The target is an HTH merR-type domain-containing protein from Actinomycetes, with the sequence: MRGDPTPRSARGVYGISVASELSGIPPQTLRHYERRGLLTPARSDGGTRRYSDDDLARLKRISQLVDQGVNLVGVAHILDLESKNDQLKADYSALELLNAKLKTRQNPERAAAPRQCRGEARREAV

The starting design is a helical minibinder of 70 residues: SDEEEEIDEMSVEEGMKIIEDTAEYMGSKKIYKAAMKAMKKAKKEAKSEKDLKRRLFRTQLRLLKIMWNQ

Predicted structure:
Amino acid sequence: MRGDPTPRSARGVYGISVASELSGIPPQTLRHYERRGLLTPARSDGGTRRYSDDDLARLKRISQLVDQGVNLVGVAHILDLESKNDQLKADYSALELLNAKLKTRQNPERAAAPRQCRGEARREAV
Amino acid sequence: SDEEEEIDEMSVEEGMKIIEDTAEYMGSKKIYKAAMKAMKKAKKEAKSEKDLKRRLFRTQLRLLKIMWNQ
């Protein structure tokens, strides 16, 4: 942010031993998850892995799924599906907000407007 | 080891910045004061730059454990 455009939650701050301590996942397993493409930590100038808050949250979710008996191929699919579901929820919320704005334009009572216009004769401006 | 590499790579300035930023992000006046006090103590008691880095690393880890477990 301050000279680094990366959001704080995505900024690689933690080394592998810190990430291991916080997640409860051994360092070798963290490296394995990276090799399997389940997360992609940033690298420092010296090549050292730097994990973000987002990476730690992802690791927590991975651990939950593994503890439930899901193999890593299944974990990757579930994480992808969860991400897509979150995007759909965000899209739905954005459409609800837009729809509410359009209804406000059609309802003169909320704007104290005269009742000269039919509500149904609105324009399909969107 | 991985821990030693992390400690060696981190500058004193970077270590202090991480601790301050983390404590500020947590939003607790009590935790912020404790973190600043811990850094002042580390600077006073450290025997070398390497020892100071190690003390800052341990302080960082304690803060992050609090934050992550909430």

The site on the target centres on a loop, Val13 to Gly15, and the helix that follows it, which carries Ile16, Ser17, Val18, Glu21 and Leu22. Around them lie Arg8, Arg31, the strand residues Ser44, Thr48 and Arg50, and a helical face formed by Asp53, Leu56, Ala57 and Lys60. All structures and binding effects described here come from computation; none has been measured. The starting design has no reliably predicted position on the target, and each step edits the running best.

Step 1 makes the edit Q60R in helix 4 of the binder, and the result is a large predicted gain. The binder now takes up a defined position, in which Arg60 only grazes target Val13 and Tyr14. Such slight contact does not explain so large an effect. The Arg60 design becomes the running best.

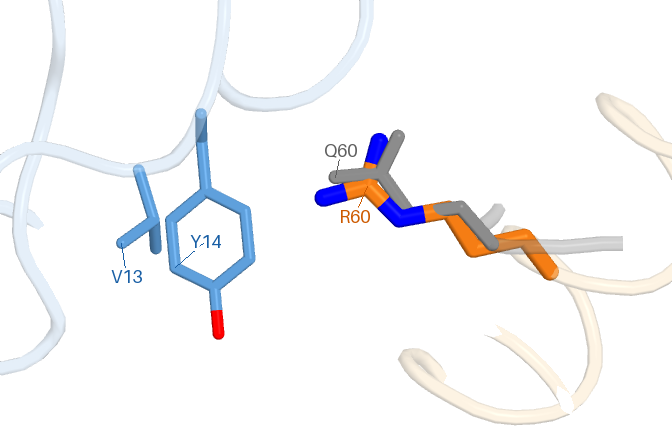
Q60R is shown with the old side chain in gray, the new one in orange, and target Val13 and Tyr14 in blue. In every panel, a dashed line is a polar contact in that particular model; a bond that most other predictions lack is treated as absent in the text.

Step 2 combines E3D, F57G and R60Q. The variant scores far below the running best and can no longer be placed reliably. Besides reversing the previous edit, it shortens Glu3, which brushes target Ser17, and removes the Phe57 ring that rests on target Val18. Glycine also tends to destabilize helices, so several causes are plausible. The edits are dropped.

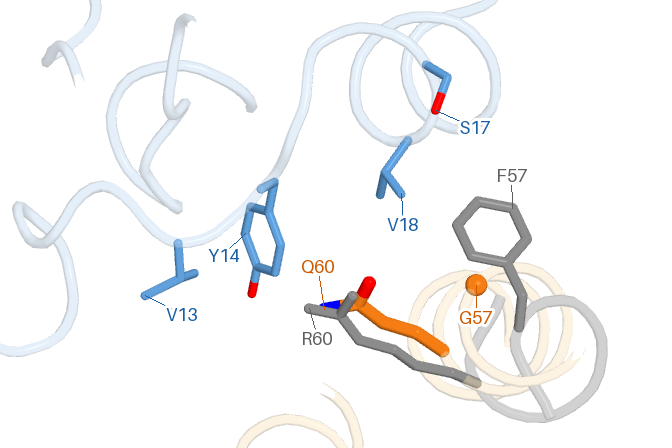
R60Q and F57G appear with target Val13, Tyr14, Ser17 and Val18.

Step 3 introduces D2E, L64I and W68F, and predicted affinity is much lower. In the running best, Asp2 forms a salt bridge with target Arg31, Leu64 lies against target Tyr14 and Leu22, and Trp68 covers target Leu56, Ala57 and Lys60. Each replacement keeps its chemical class, yet no dependable complex emerges and the set is discarded. Length or shape probably matters at one or more of these positions.

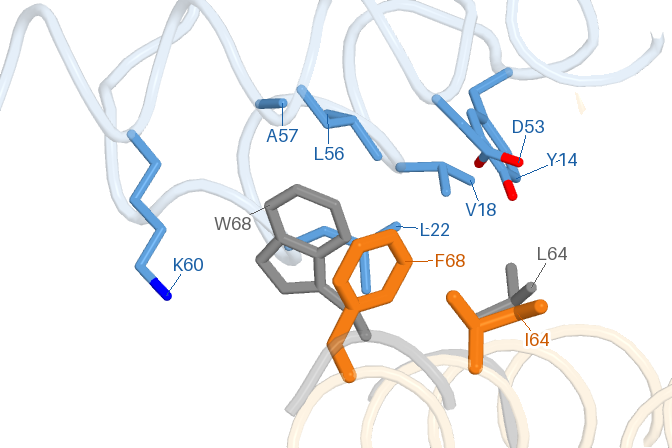
W68F and L64I are overlaid on the earlier pose, near target Tyr14, Leu22, Leu56, Ala57 and Lys60.

Step 4 tries D2E, E6I and F57L, which together are predicted to be strongly deleterious. Binder Glu6, in helix 1, hydrogen bonds to the target backbone from Ile16 to Val18 and to the Ser17 side chain, something an isoleucine side chain cannot do. The other edits alter the residues facing target Arg31 and Val18, so the blame cannot be assigned. Placement becomes uncertain, and the running best stands.

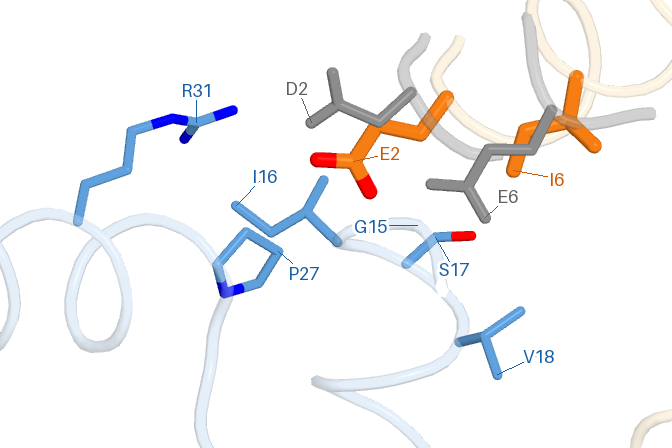
E6I and D2E are superimposed on the earlier pose, beside target Gly15 to Val18, Pro27 and Arg31.

Step 5 brings together E6Y, R60M and M67K. This design scores far above the running best. Tyr6 trades the glutamate's hydrogen bonds for one to the backbone of target Val13, and its ring settles against target Tyr14, Gly15, Val18 and Arg50. Met60 lies on target Tyr14, while Lys67 replaces a faint touch on that ring with a salt bridge to target Asp53.

Elsewhere, binder Glu9 gains a hydrogen bond to target Thr48, binder Ile18 meets target Val13, and binder Asp21 pairs with target Arg8, which loses its contact with binder Tyr25. Broader packing and better charge pairing may both contribute, but this step cannot divide the credit. All three edits are carried forward.

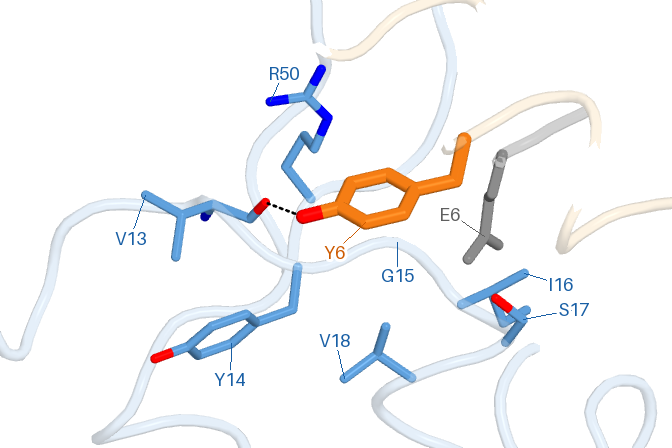
E6Y is drawn among target Val13 to Val18 and Arg50.

Step 6 makes the single edit I18F in helix 2, at a large predicted loss. Binder Ile18 fits against target Val13 and Tyr14, whereas the phenylalanine variant finds no convincing position. Both side chains are hydrophobic, which suggests that the larger, flat ring is a poor fit for the space. Ile18 is kept.

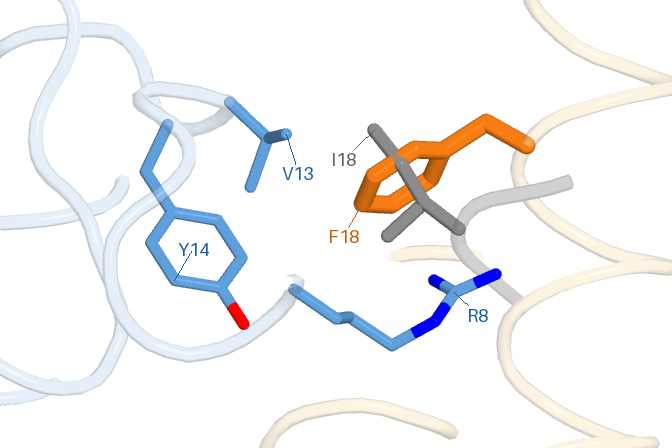
I18F is seen with target Arg8, Val13 and Tyr14.

Step 7 applies M60R and yields a much poorer predicted binder. Met60 rests on target Tyr14, and with arginine in its place the model loses a defined complex. Yet arginine improves on glutamine in step 1. The comparison and the surrounding residues now differ, and an uncharged side chain may better suit the interface that includes Tyr6 and Lys67. Met60 stays.

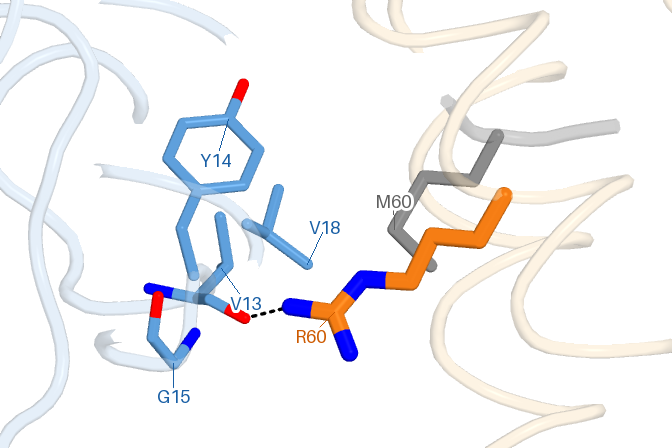
M60R appears beside target Val13, Tyr14, Gly15 and Val18.

Step 8 tests Y6E alone, and predicted affinity is lower. Glutamate again hydrogen bonds to target Ile16 and Ser17, but the bond to target Val13 and the ring's packing on Tyr14, Val18 and Arg50 are gone. Binder Glu9 also loses its hydrogen bond to target Thr48, although binder Leu61 gains contact with target Leu22. This isolates a benefit of Tyr6, which is retained, perhaps because its ring spans the target's loop and strand.

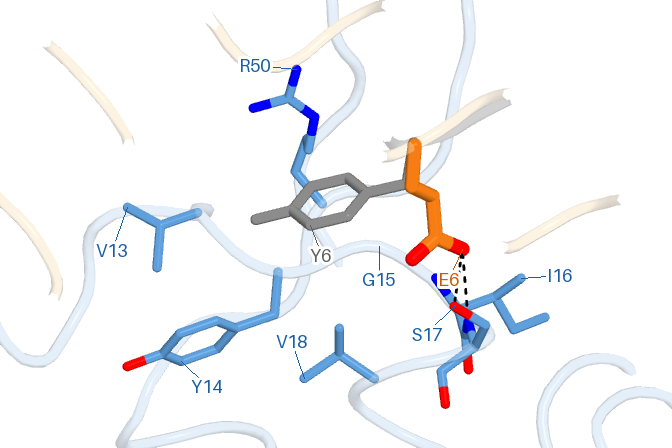
Y6E is shown against target Val13 to Val18 and Arg50.

Step 9 combines D2H, E3N and L64M. The predicted loss is large, and no reliable pose remains. The first two edits strip negative charge from helix 1, including the carboxylate paired with target Arg31. The third puts a more flexible chain where Leu64 meets target Tyr14 and Leu22. Either kind of change could be responsible, and none of the edits is kept.

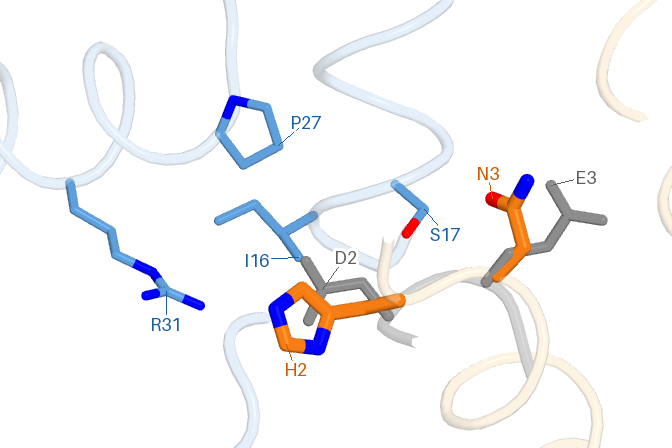
D2H and E3N are drawn with target Ile16, Ser17, Pro27 and Arg31.

Step 10 introduces E9N, D21E and W68V, and the variant scores far below the running best. Binder Glu9 hydrogen bonds to target Ser44 and Thr48 and pairs with Arg50; asparagine is shorter and uncharged. D21E lengthens the partner of target Arg8, and valine offers little of the surface that Trp68 spreads over the target helix from Asp53 to Lys60. With no trustworthy complex to inspect, these remain possible causes. The set is discarded.

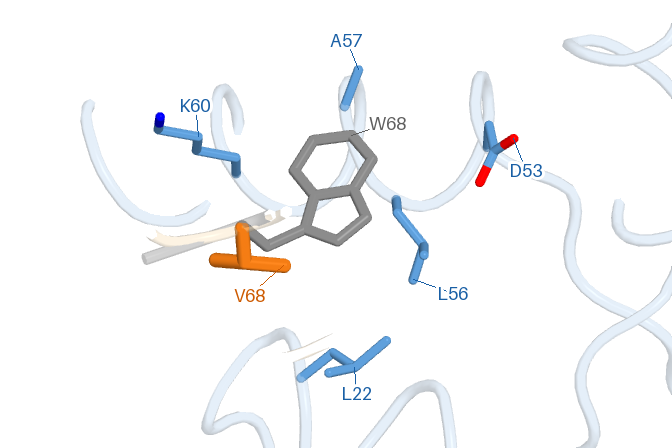
W68V is shown with target Leu22, Asp53, Leu56, Ala57 and Lys60.

Step 11 makes the edit F57Y in helix 4, which is predicted to be beneficial. The ring still lies on target Val18, and the residue now also hydrogen bonds to target Ser17. The likely reason for the gain is that tyrosine adds a hydroxyl near a polar partner while preserving the existing packing. Tyr57 joins the running best.

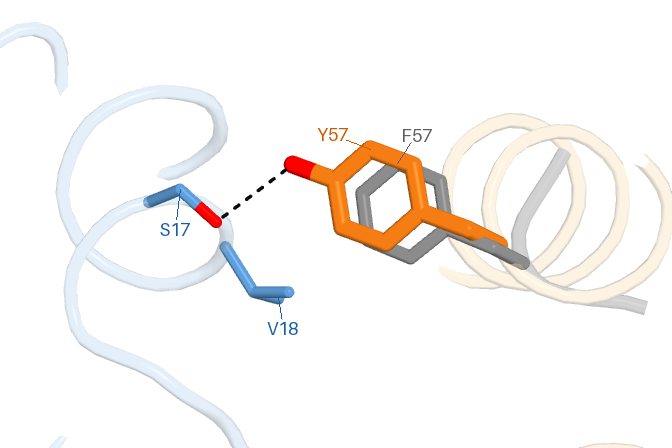
F57Y appears next to target Ser17 and Val18.

Step 12 tries Y6E, E24A and M60Q, and predicted affinity is much lower. Binder position 24 has no lasting target contact either way, and Gln60 rests on target Tyr14, which Met60 now only skims. Glu6 turns back to target Ile16 and Ser17, while binder Glu5 and Glu9 lose their packing on target Thr48 and Glu9 loses its salt bridge to target Arg50. Step 8 makes Y6E a likely contributor. The edits are dropped.

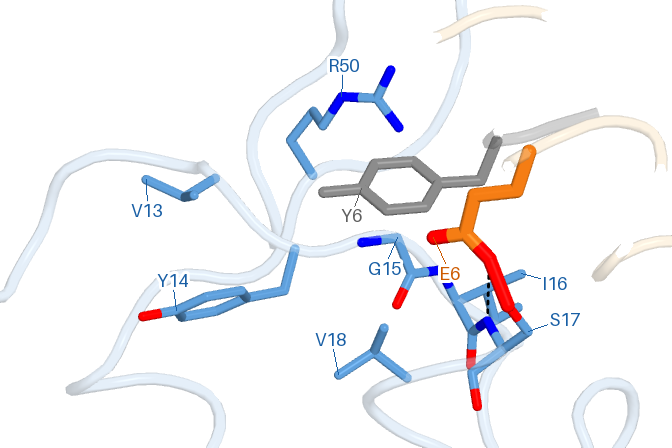
Y6E is viewed with target Val13 to Val18 and Arg50.

Step 13 applies Y6E by itself, now with Tyr57 present. The result is a much poorer predicted binder. Glutamate makes its familiar hydrogen bonds to target Ile16 and Ser17, but binder Glu5 leaves target Thr48, and binder Glu9 loses its hydrogen bonds to target Ser44 and Thr48. Tyr6, which stays, thus appears to help hold its neighbours in helix 1 against the target's strands.

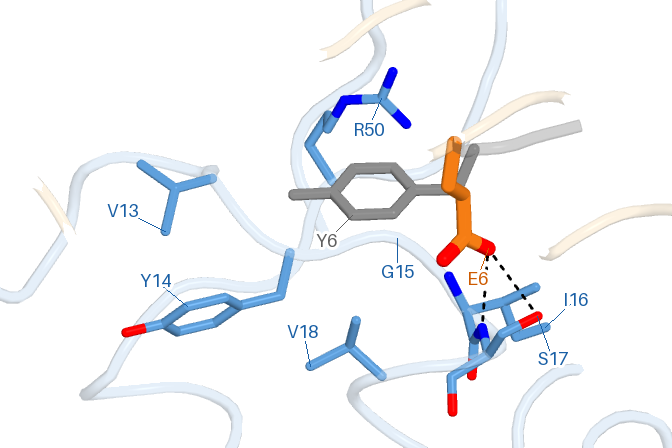
Target Val13 to Val18 and Arg50 surround the edit Y6E.

Step 14 combines Y6I, I18D and K65I, a set predicted to be strongly deleterious. Y6I removes the ring and its hydroxyl, and I18D puts a charge where the binder presses on target Val13 and Tyr14. K65I removes the positive partner of target Glu21. Each is a plausible mismatch, and together they leave the binder without a settled position. The running best is unchanged.

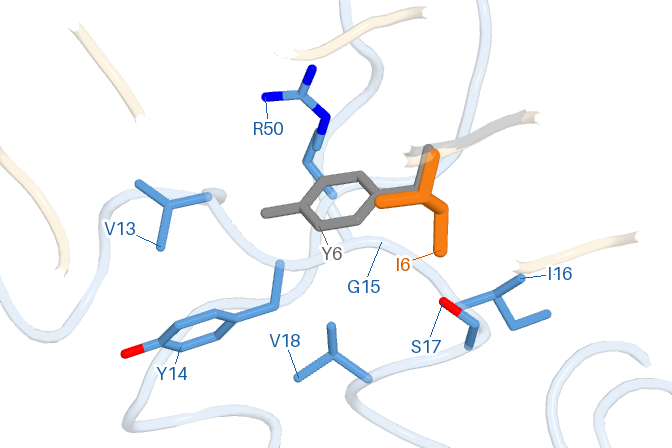
Y6I is overlaid on the earlier pose, among target Val13 to Val18 and Arg50.

Step 15 introduces Y6E, T22L and K67M, for a large predicted loss. The Tyr6 packing again gives way to glutamate's hydrogen bonds, and Met67 cannot keep the salt bridge to target Asp53. Binder Leu22 only brushes target Arg8 and Tyr14. Binder Met60 and Leu61 gain packing on target Tyr14 and Leu22, but binder Glu5 and Ile18 lose theirs on target Thr48 and Tyr14. Y6E alone could account for the outcome, so the effect of the others is unknown. None is kept.

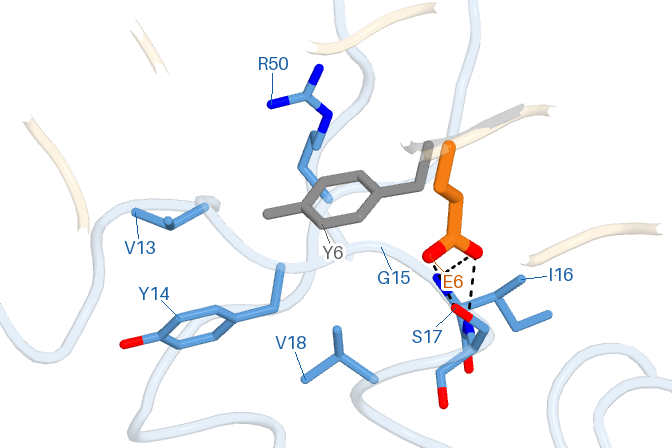
Y6E is pictured beside target Val13 to Val18 and Arg50.

Step 16 edits both ends of the binder with D2V, N69W and Q70M. The variant scores far below the running best and is set aside. Positions 69 and 70 make no persistent target contact before or after, while Val2 loses both the packing on target Ile16 and the salt bridge to target Arg31. The binder shifts, giving up contacts with target Thr48 and Arg50. Asp2 may anchor helix 1, though the new hydrophobic tail could also favor another orientation.

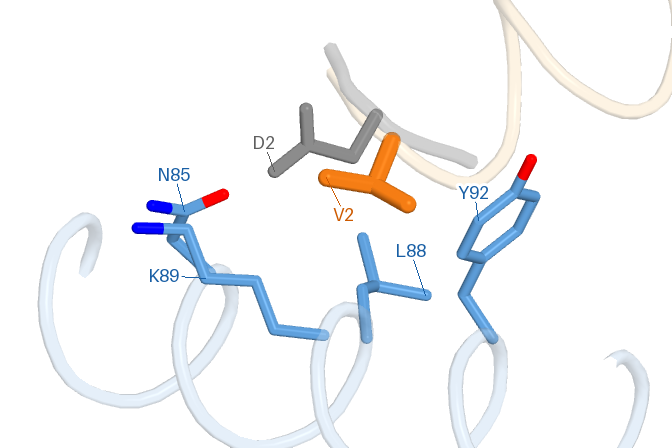
D2V is shown with the old binder laid onto the new pose, near target Asn85, Leu88, Lys89 and Tyr92.

Step 17 makes the edit E24K in helix 2, which is predicted to be about neutral. Neither side chain engages the target steadily, which probably explains why even a charge reversal is tolerated. The running best keeps Glu24.

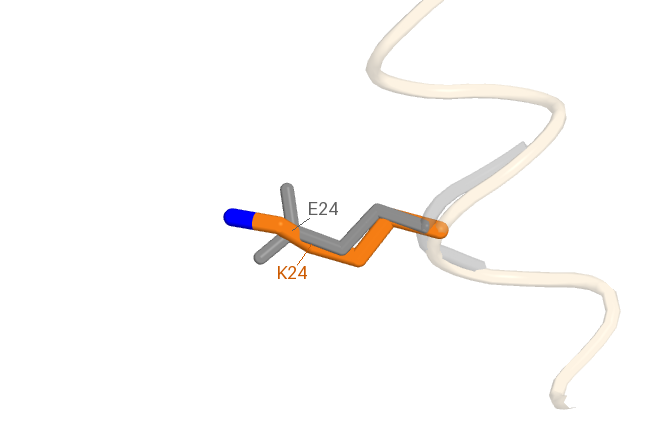
E24K is shown with no target residue near enough to draw.

Step 18 tries E9N, D21K and L64I, and predicted affinity is much lower. E9N removes the charge that pairs with target Arg50, D21K sets a positive charge opposite target Arg8, and L64I reshapes the side chain lying on target Tyr14 and Leu22. The variant cannot be placed with confidence, plausibly through poorer charge matching, poorer fit or both. It is discarded.

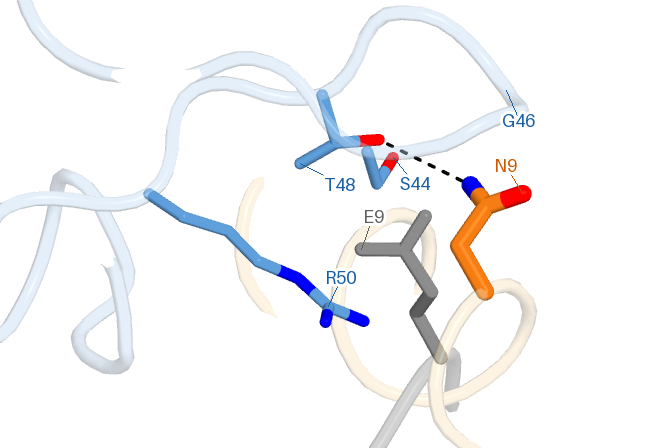
E9N is drawn with target Ser44, Gly46, Thr48 and Arg50.

The best design overall is that of step 11, which differs from the start by E6Y, F57Y, Q60M and M67K. It is a far better predicted binder than the starting design, and its interface is modelled with confidence.

Its sequence is: SDEEEYIDEMSVEEGMKIIEDTAEYMGSKKIYKAAMKAMKKAKKEAKSEKDLKRRLYRTMLRLLKIKWNQ

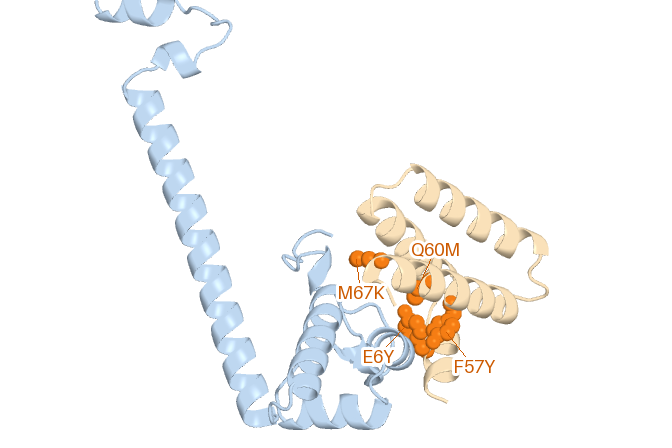
The whole final complex has the target in pale blue, the binder in pale orange, and side chains that differ from the start as orange spheres.

For this target, the predictions favor closely fitted hydrophobic packing bordered by complementary charges. Binder position 6 prefers tyrosine to glutamate, its ring lying on target Tyr14, Gly15, Val18 and Arg50. Position 57 prefers tyrosine to phenylalanine, reaching target Ser17 while covering Val18. Binder Ile18 suits target Val13 and Tyr14, and in this setting methionine is favored over arginine at binder position 60. Binder Leu61 and Leu64 cover target Val18 and Leu22, and binder Trp68 spans target Leu56, Ala57 and Lys60, although no single edit tests these three.

Around this centre, the favored design offers acidic side chains to the target's arginines: Asp2 to Arg31, Glu9 and Glu14 to Arg50, and Asp21 to Arg8. Its Lys65 and Lys67 meet target Glu21 and Asp53. Support for these pairs comes only from modelled contacts and combined edits. The predictions most clearly disfavor glutamate at binder position 6, phenylalanine at 18 and a return from methionine to arginine at 60. They also advise against removing the bordering charges or assuming that chemically similar replacements at the interface are harmless.